# Mutating a nanobody against a phage helix-turn-helix protein

The target was a helix-turn-helix DNA binding domain protein from unclassified Caudoviricetes.

Target sequence: MATVTTKKNMVMLTNITEADRDVLSILALKGRLGYAIRIGRTDGMALAKARQLAEKYNWPEGMKTMKQAERFVLACHAAWKSE

Starting nanobody, numbered sequentially: QVQLQESGGGLVQPGGSLRLSCAASGSISSIIMMGWYRQPPGKQREWVATIDSTSYIFYADSVKGRFAISRDNAKNTVYLQMNDLKPEDTAVYYCNANTRYGNSWGQGTQVTVSS

Backbone model:
Amino acid sequence: MATVTTKKNMVMLTNITEADRDVLSILALKGRLGYAIRIGRTDGMALAKARQLAEKYNWPEGMKTMKQAERFVLACHAAWKSE
Amino acid sequence: QVQLQESGGGLVQPGGSLRLSCAASGSISSIIMMGWYRQPPGKQREWVATIDSTSYIFYADSVKGRFAISRDNAKNTVYLQMNDLKPEDTAVYYCNANTRYGNSWGQGTQVTVSS
């Protein structure tokens, strides 16, 4: 869980957890994967990052295609957006 | 913390059916997916089926067409309908919930398929 500290009109993020970084990564990946799929291209870096996160969270489905990667990312986003 | 409570296991003849239930409580808002694993006698725990936070569903090849996973969001309960049961389906079945902070496991429920 990220801790936000405000000091003299400056917001400093301290003690960001891996889980909170993963939330930010999922938001970025959702945009990149969505765009790449819409234009019919493969985003290899986004796919590789999605695979890393899917392994971390024990996702059971294969992660070979952009649409498979997007499925995982959307599941994370749906679960985490209400937090 | 997510708490999981399984029920519905038992003894059944080959070709029979059982429905397992898994009720989730506690910090359930962060759950990415819920699913079922099983541990056959003398073997390692293996994945069976998963339903994710968007209600998309995955099955292990060994149970496709025979098992069906579903969820009742109002009750925070996931079900595993097991049809056409075979002796090799005999195992302790575990409910699992995965969150961004870790896994939660139920206590397990025994399913025995024997003539």

Every structure and outcome here was predicted by computer, and none was measured at the bench.

## Round 1

Ile31→Phe/Ser53→Pro made the modelled interaction much weaker than in the starting design, the initial reference. Ser53 had hydrogen-bonded to the backbone of target Ala75 and rested against Ala79, which binder Ile31 only grazed. The variant could not be placed reliably, possibly because proline lacks a hydrogen-bond donor.

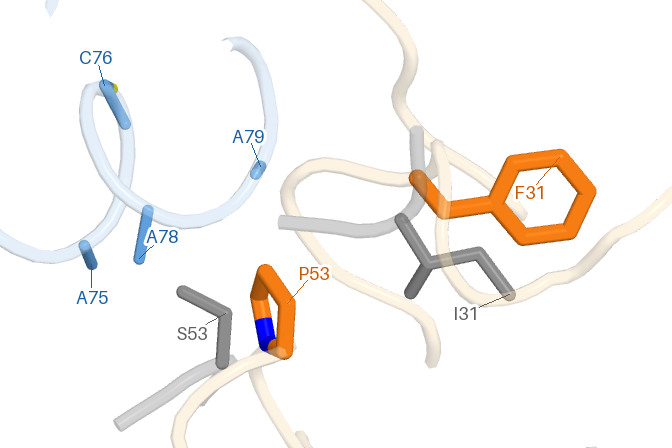
Ser53→Pro/Ile31→Phe near target Ala75 and Ala79, with old side chains gray, new ones orange and target residues blue. The close-ups each come from a single predicted structure, whose polar contacts are dashed; a bond that most other predictions lack is treated as absent in the text.

## Round 2

Ser29→Tyr/Ile31→Val left predicted binding about the same. Tyr29 gained a backbone hydrogen bond with target Ser82, while Val31 skimmed target Ala79 as isoleucine had. Both positions appeared peripheral, and neither mutation was kept.

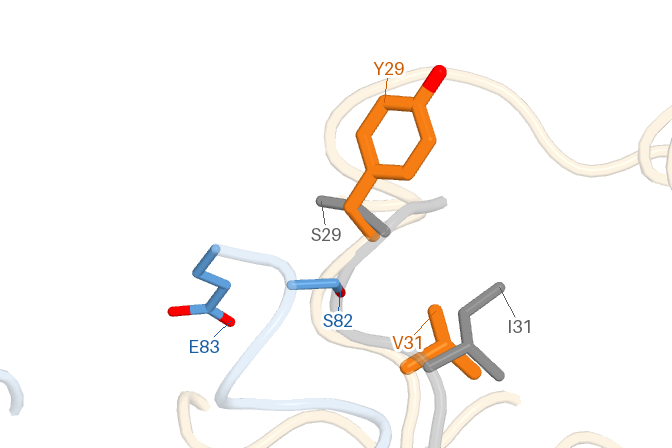
Ser29→Tyr/Ile31→Val beside target Ser82 and Glu83.

## Round 3

Ser29→His/Phe58→Ile gave a far poorer predicted binder, with no dependable pose. Phe58 had lain against target Trp59, Pro60, Glu61 and Arg71, whereas Ser29 hardly reached the target. Losing the broad aromatic face was therefore the likelier cause.

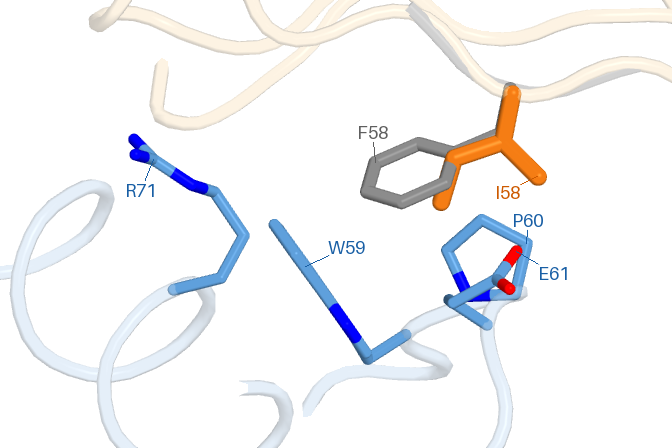
Phe58→Ile overlaid on the earlier design's pose, with target Trp59, Pro60, Glu61 and Arg71.

## Round 4

Tyr56→Gly/Tyr101→Glu was expected to hurt. The tyrosines had covered target Arg71 and Ala19, respectively, and the variant's placement was uncertain. Glycine offers no side chain for packing, and glutamate may have been repelled by the target's nearby Asp20.

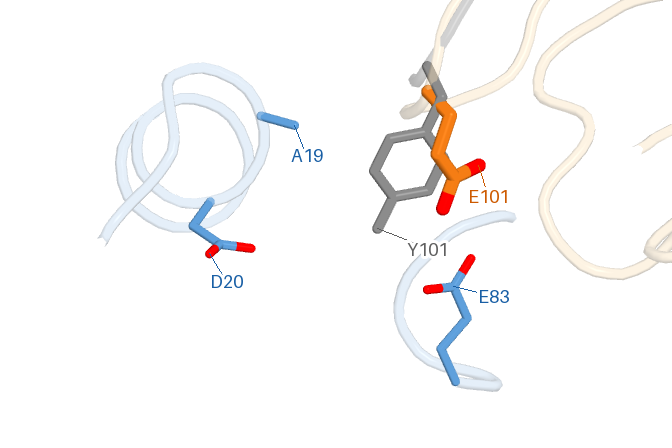
Tyr101→Glu near target Ala19, Asp20 and Glu83.

## Round 5

With Ser53→Gly/Thr54→Ala, the modelled interaction weakened sharply and no clear pose emerged. Thr54 had only brushed the target helix, so suspicion again fell on losing the serine and its hydrogen bond to target Ala75.

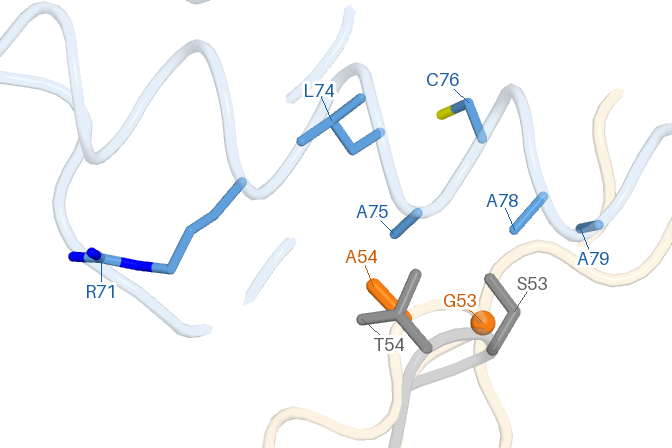
Ser53→Gly/Thr54→Ala beside target Leu74, Ala75, Ala78 and Ala79.

## Round 6

Ser53→Asp/Tyr56→Arg was a much poorer predicted binder. Its contacts were unresolved, but either charge could have been unwelcome. Aspartate cannot normally donate a hydrogen bond to the backbone of target Ala75 as serine can, and arginine put a positive charge where tyrosine had met target Arg71.

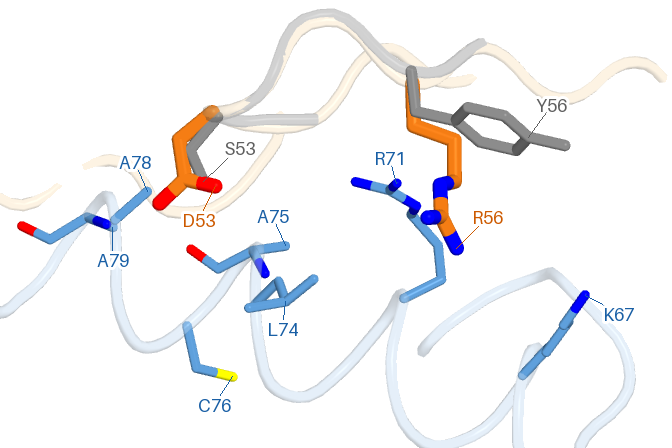
Ser53→Asp/Tyr56→Arg overlaid on the earlier design's pose, with target Arg71, Ala75 and Ala79.

## Round 7

Phe58→Tyr/Arg100→Leu weakened the modelled interaction and left the pose in doubt. Arg100 had packed against target Ala19, Val23, Tyr57 and Trp80 while forming salt bridges with Asp20 and Glu83. Leucine cannot pair with those acids, which probably mattered more than the hydroxyl added at binder position 58.

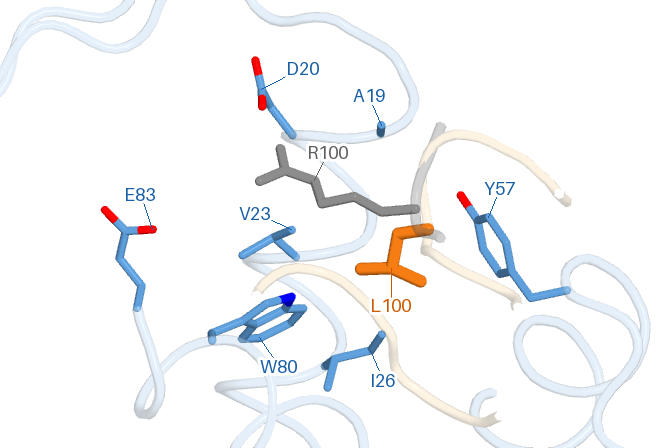
Arg100→Leu among target Asp20, Val23, Tyr57, Trp80 and Glu83.

## Round 8

Phe58→Lys/Arg100→Leu was expected to hurt badly, and it too lacked a trustworthy pose. It differed from the previous variant only at binder position 58, so lysine accounted for the larger drop. Presumably a flexible cation suited the surface around target Trp59 and Arg71 less than a ring did.

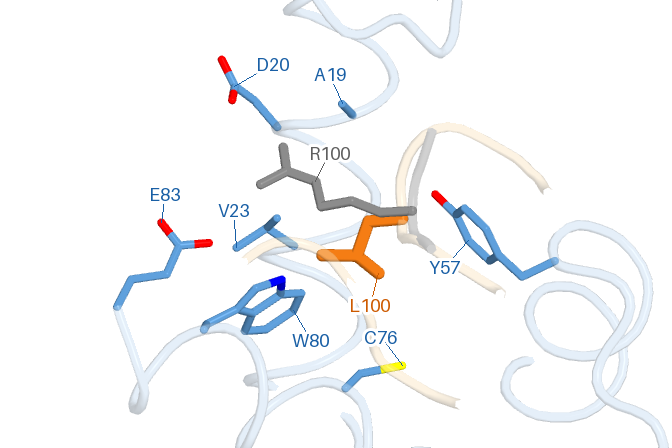
Arg100→Leu with target Ala19, Asp20, Tyr57, Trp80 and Glu83.

## Round 9

Predicted binding fell steeply with Ile32→Ser/Phe58→Lys. Ile32 had nestled among target Tyr57, Ala75, Cys76 and Trp80, a largely hydrophobic patch that a small polar serine would fill poorly. With the Phe58 ring also gone and no reliable pose, the blame could not be divided.

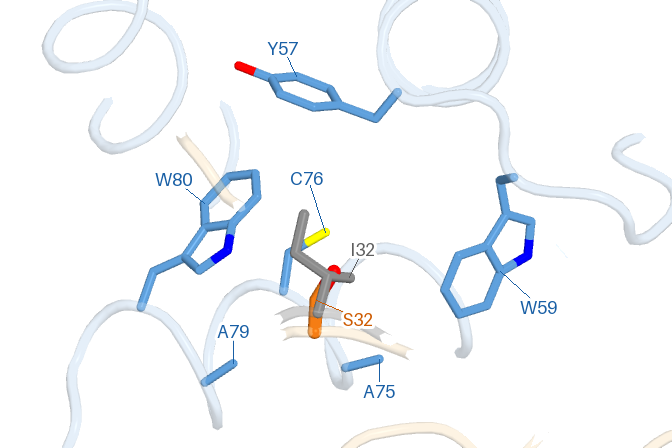
Ile32→Ser among target Tyr57, Ala75, Cys76 and Trp80.

## Round 10

Phe58→Tyr/Thr99→Asp made little difference to predicted binding, so the starting design remained the reference. Tyr58 retained packing with target Trp59 and Glu61 but not Pro60 or Arg71, and binder Ile32 lost its packing against target Ala75. Asp99, like threonine, scarcely met target Tyr57. The apparent tolerance for tyrosine pointed to Arg100→Leu as the main problem in round 7.

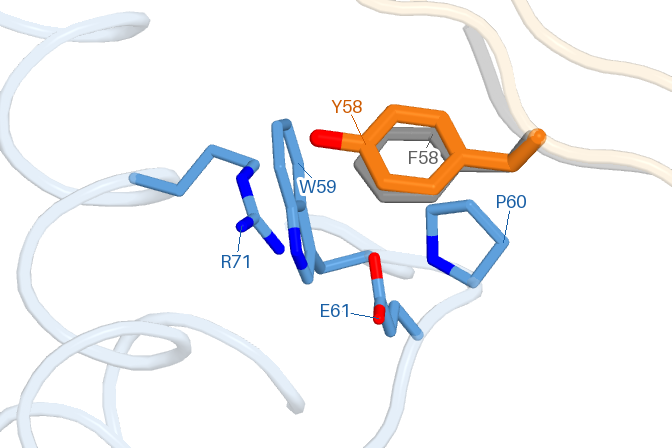
Phe58→Tyr beside target Trp59, Pro60, Glu61 and Arg71.

## Round 11

Ser30→Gly/Asn103→Glu made the modelled interaction much stronger, and this variant became the reference. Asn103 had only grazed target Asn58, whereas the longer Glu103 hydrogen-bonded to it. Meanwhile, binder Asn98 lost its bond to the backbone of target Tyr57.

Gly30 kept serine's light contact with target Ala79, Trp80 and Glu83. The gain may have come from the new bond, from glycine letting CDR1 settle more comfortably, or from both.

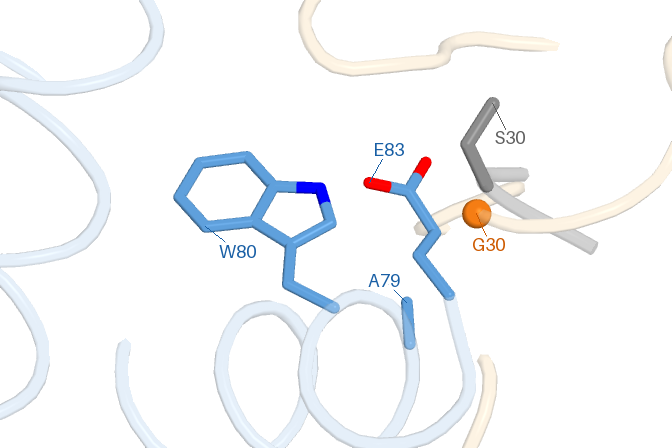
Ser30→Gly near target Ala79, Trp80 and Glu83.

## Round 12

Ser29→Asn/Thr54→Ile was a far poorer predicted binder than the new reference. Position 29 stayed marginal, while Ile54 turned a glancing contact into packing against target Leu74 and Ala75. Binder Phe58 also picked up target Pro60, and binder Asn98 regained its bond to target Tyr57. These added contacts did not explain the decline.

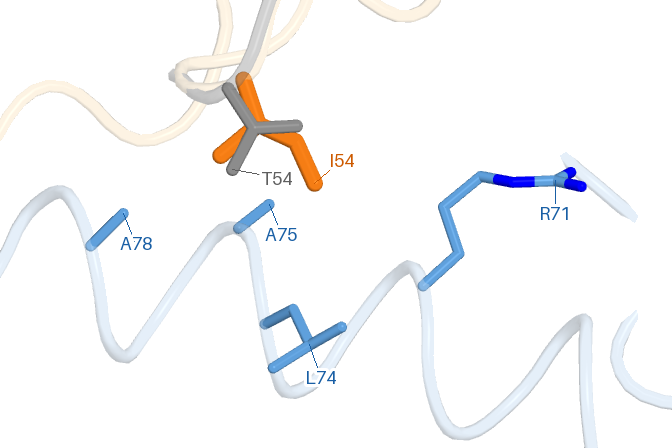
Thr54→Ile beside target Arg71, Leu74, Ala75 and Ala78.

## Round 13

Asp52→Tyr/Tyr56→Thr greatly weakened the modelled interaction, leaving no convincing pose. Asp52 had fitted against target Trp59 and Ala75, where tyrosine may have been too bulky. Threonine was probably also too short to replace the Tyr56 ring against target Arg71.

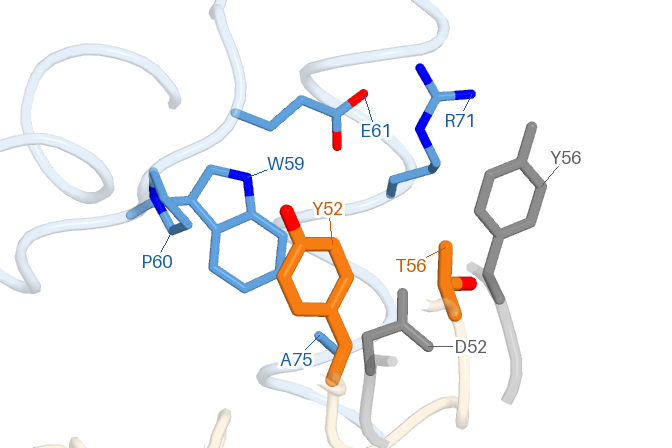
Asp52→Tyr/Tyr56→Thr with target Trp59, Arg71 and Ala75.

## Round 14

A large loss in predicted binding followed Asn98→Asp/Glu103→Leu. In the reference, both binder residues had hydrogen-bonded to target Asn58. The new arrangement was uncertain, but leucine's side chain cannot hydrogen-bond and aspartate lacks asparagine's donor, so this polar network plausibly came apart.

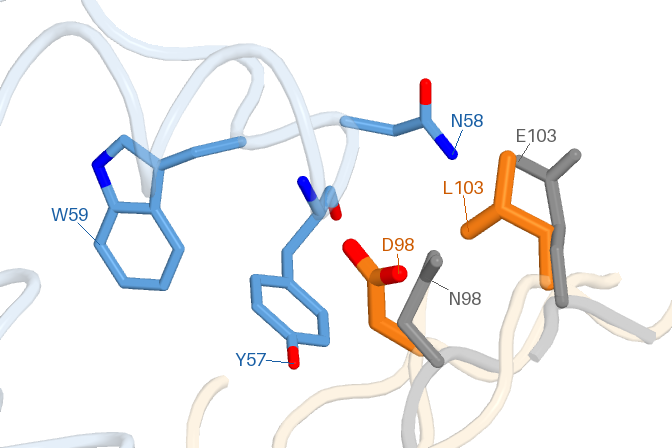
Glu103→Leu/Asn98→Asp overlaid on the earlier design's pose, with target Tyr57, Asn58 and Trp59.

## Round 15

Ser29→Ala/Gly30→Ile was expected to hurt considerably. Both positions still made only faint contact near the target's C-terminus, but binder Arg100 lost its salt bridge to target Glu83. A branched residue in place of glycine may have shifted the loops enough to separate that pair.

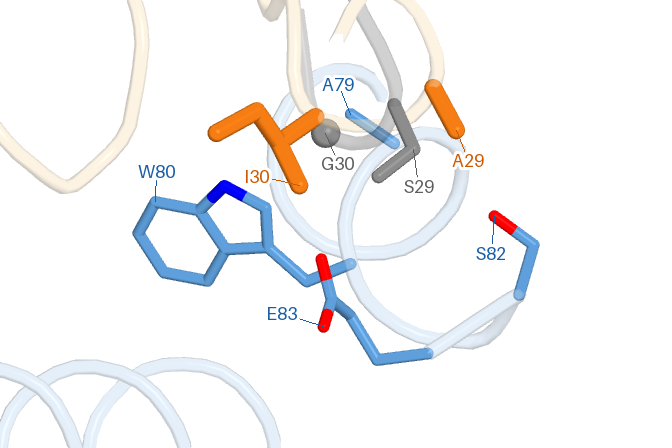
Gly30→Ile/Ser29→Ala near target Ala79, Trp80, Ser82 and Glu83.

## Round 16

Met33→Tyr/Tyr101→Phe gave a better predicted binder and was carried forward as the reference. Met33 had leaned on target Trp59 and Pro60. Tyr33 kept the tryptophan contact and added hydrogen bonds to the backbone of target Tyr57 and Asn58, while binder Asn98 recovered its bond to target Tyr57.

Phe101 covered target Ala19 just as tyrosine had. That made Tyr33, able both to pack and to hydrogen-bond, the likelier contributor, although it was never tried alone.

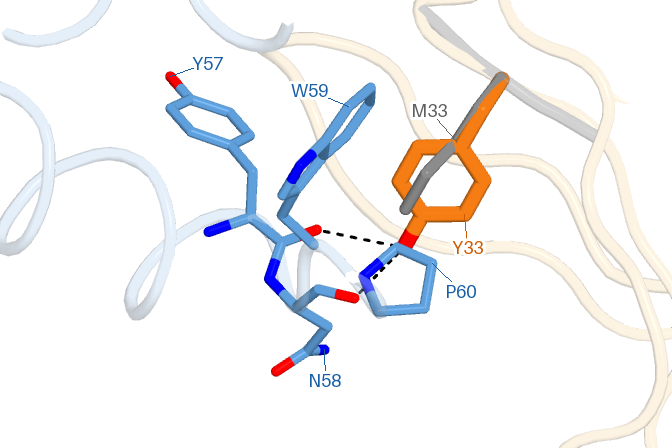
Met33→Tyr against target Tyr57, Asn58, Trp59 and Pro60.

## Round 17

Asp52→Asn/Ser53→Tyr left the modelled interaction much weaker, without a credible pose. Asparagine is close in size to the aspartate that had touched target Trp59 and Ala75, but it is uncharged. Tyrosine may also have crowded the target helix at Ala75 and Ala79, where serine had sat closely.

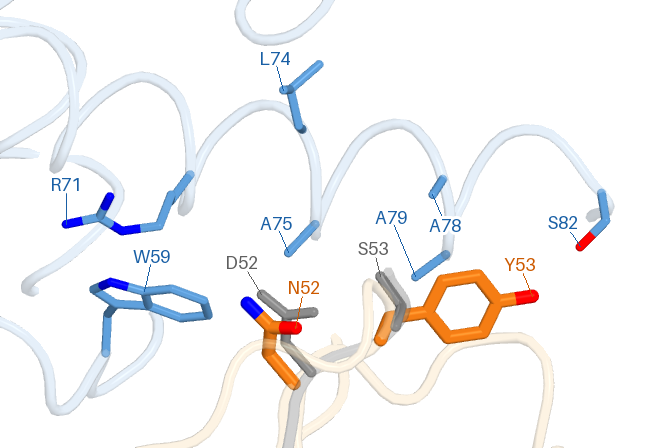
Ser53→Tyr/Asp52→Asn with target Trp59, Ala75 and Ala79.

## Round 18

Asp52→Asn/Phe58→His produced a far poorer predicted binder. Asn52 preserved the packing against target Trp59 and Ala75, but His58 held only target Glu61, giving up Trp59 and Arg71. New contacts from binder Ile32, Tyr33 and Arg100 did not compensate. The smaller, more polar ring was a plausible cause, as was losing the charge on Asp52.

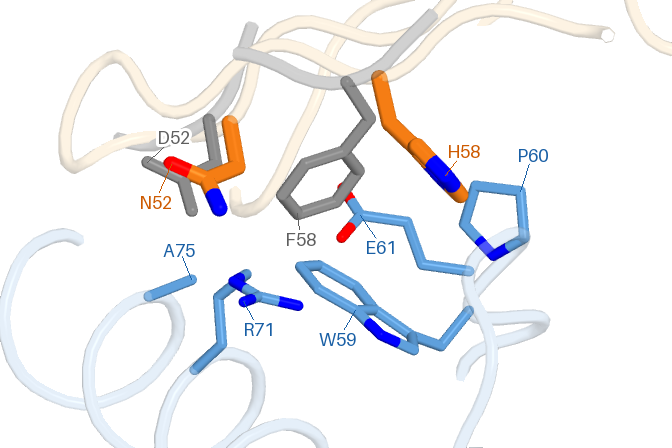
Asp52→Asn/Phe58→His beside target Trp59, Glu61, Arg71 and Ala75.

## The final design and what the predictions favored

The best design came from round 16 and carried Ser30→Gly/Met33→Tyr/Tyr101→Phe/Asn103→Glu. It was a far better predicted binder than the start, with a confidently modelled interface.

Final sequence: QVQLQESGGGLVQPGGSLRLSCAASGSISGIIYMGWYRQPPGKQREWVATIDSTSYIFYADSVKGRFAISRDNAKNTVYLQMNDLKPEDTAVYYCNANTRFGESWGQGTQVTVSS

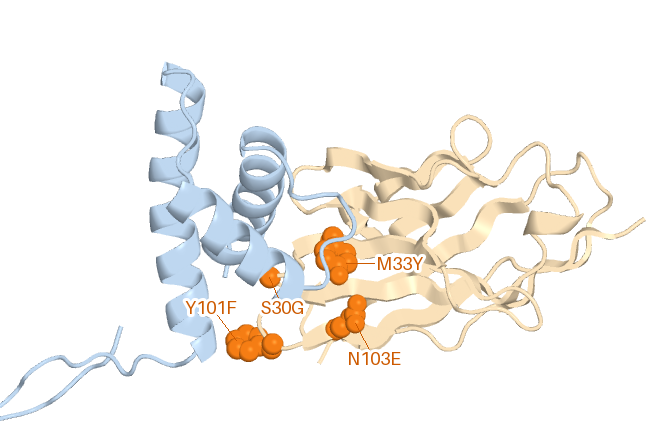
The final complex, with the target pale blue, the binder pale orange and side chains that differ from the start as orange spheres.

Along the target loop from Asn58 to Glu61, the predictions favored aromatic packing supported by hydrogen bonds. Binder Tyr33 and Phe58 met target Trp59, framework Trp47 and CDR2 Thr50 covered target Pro60, and binder Tyr33, Asn98 and Glu103 bonded to target Tyr57 or Asn58.

Against the target helices, they favored hydrophobic Ile32, compact Asp52, a small hydrogen-bond donor at 53, and rings at 56 and 101. Binder Arg100 combined packing with salt bridges to target Asp20 and Glu83, and Gly30 made a backbone hydrogen bond with target Trp80 in the final model.

Because mutations came in pairs, most single-position lessons remained inferences. The predictions argued against bulk at binder positions 30 and 52 to 54, against isoleucine, lysine or histidine at 58, and against leucine in place of Arg100 or Glu103.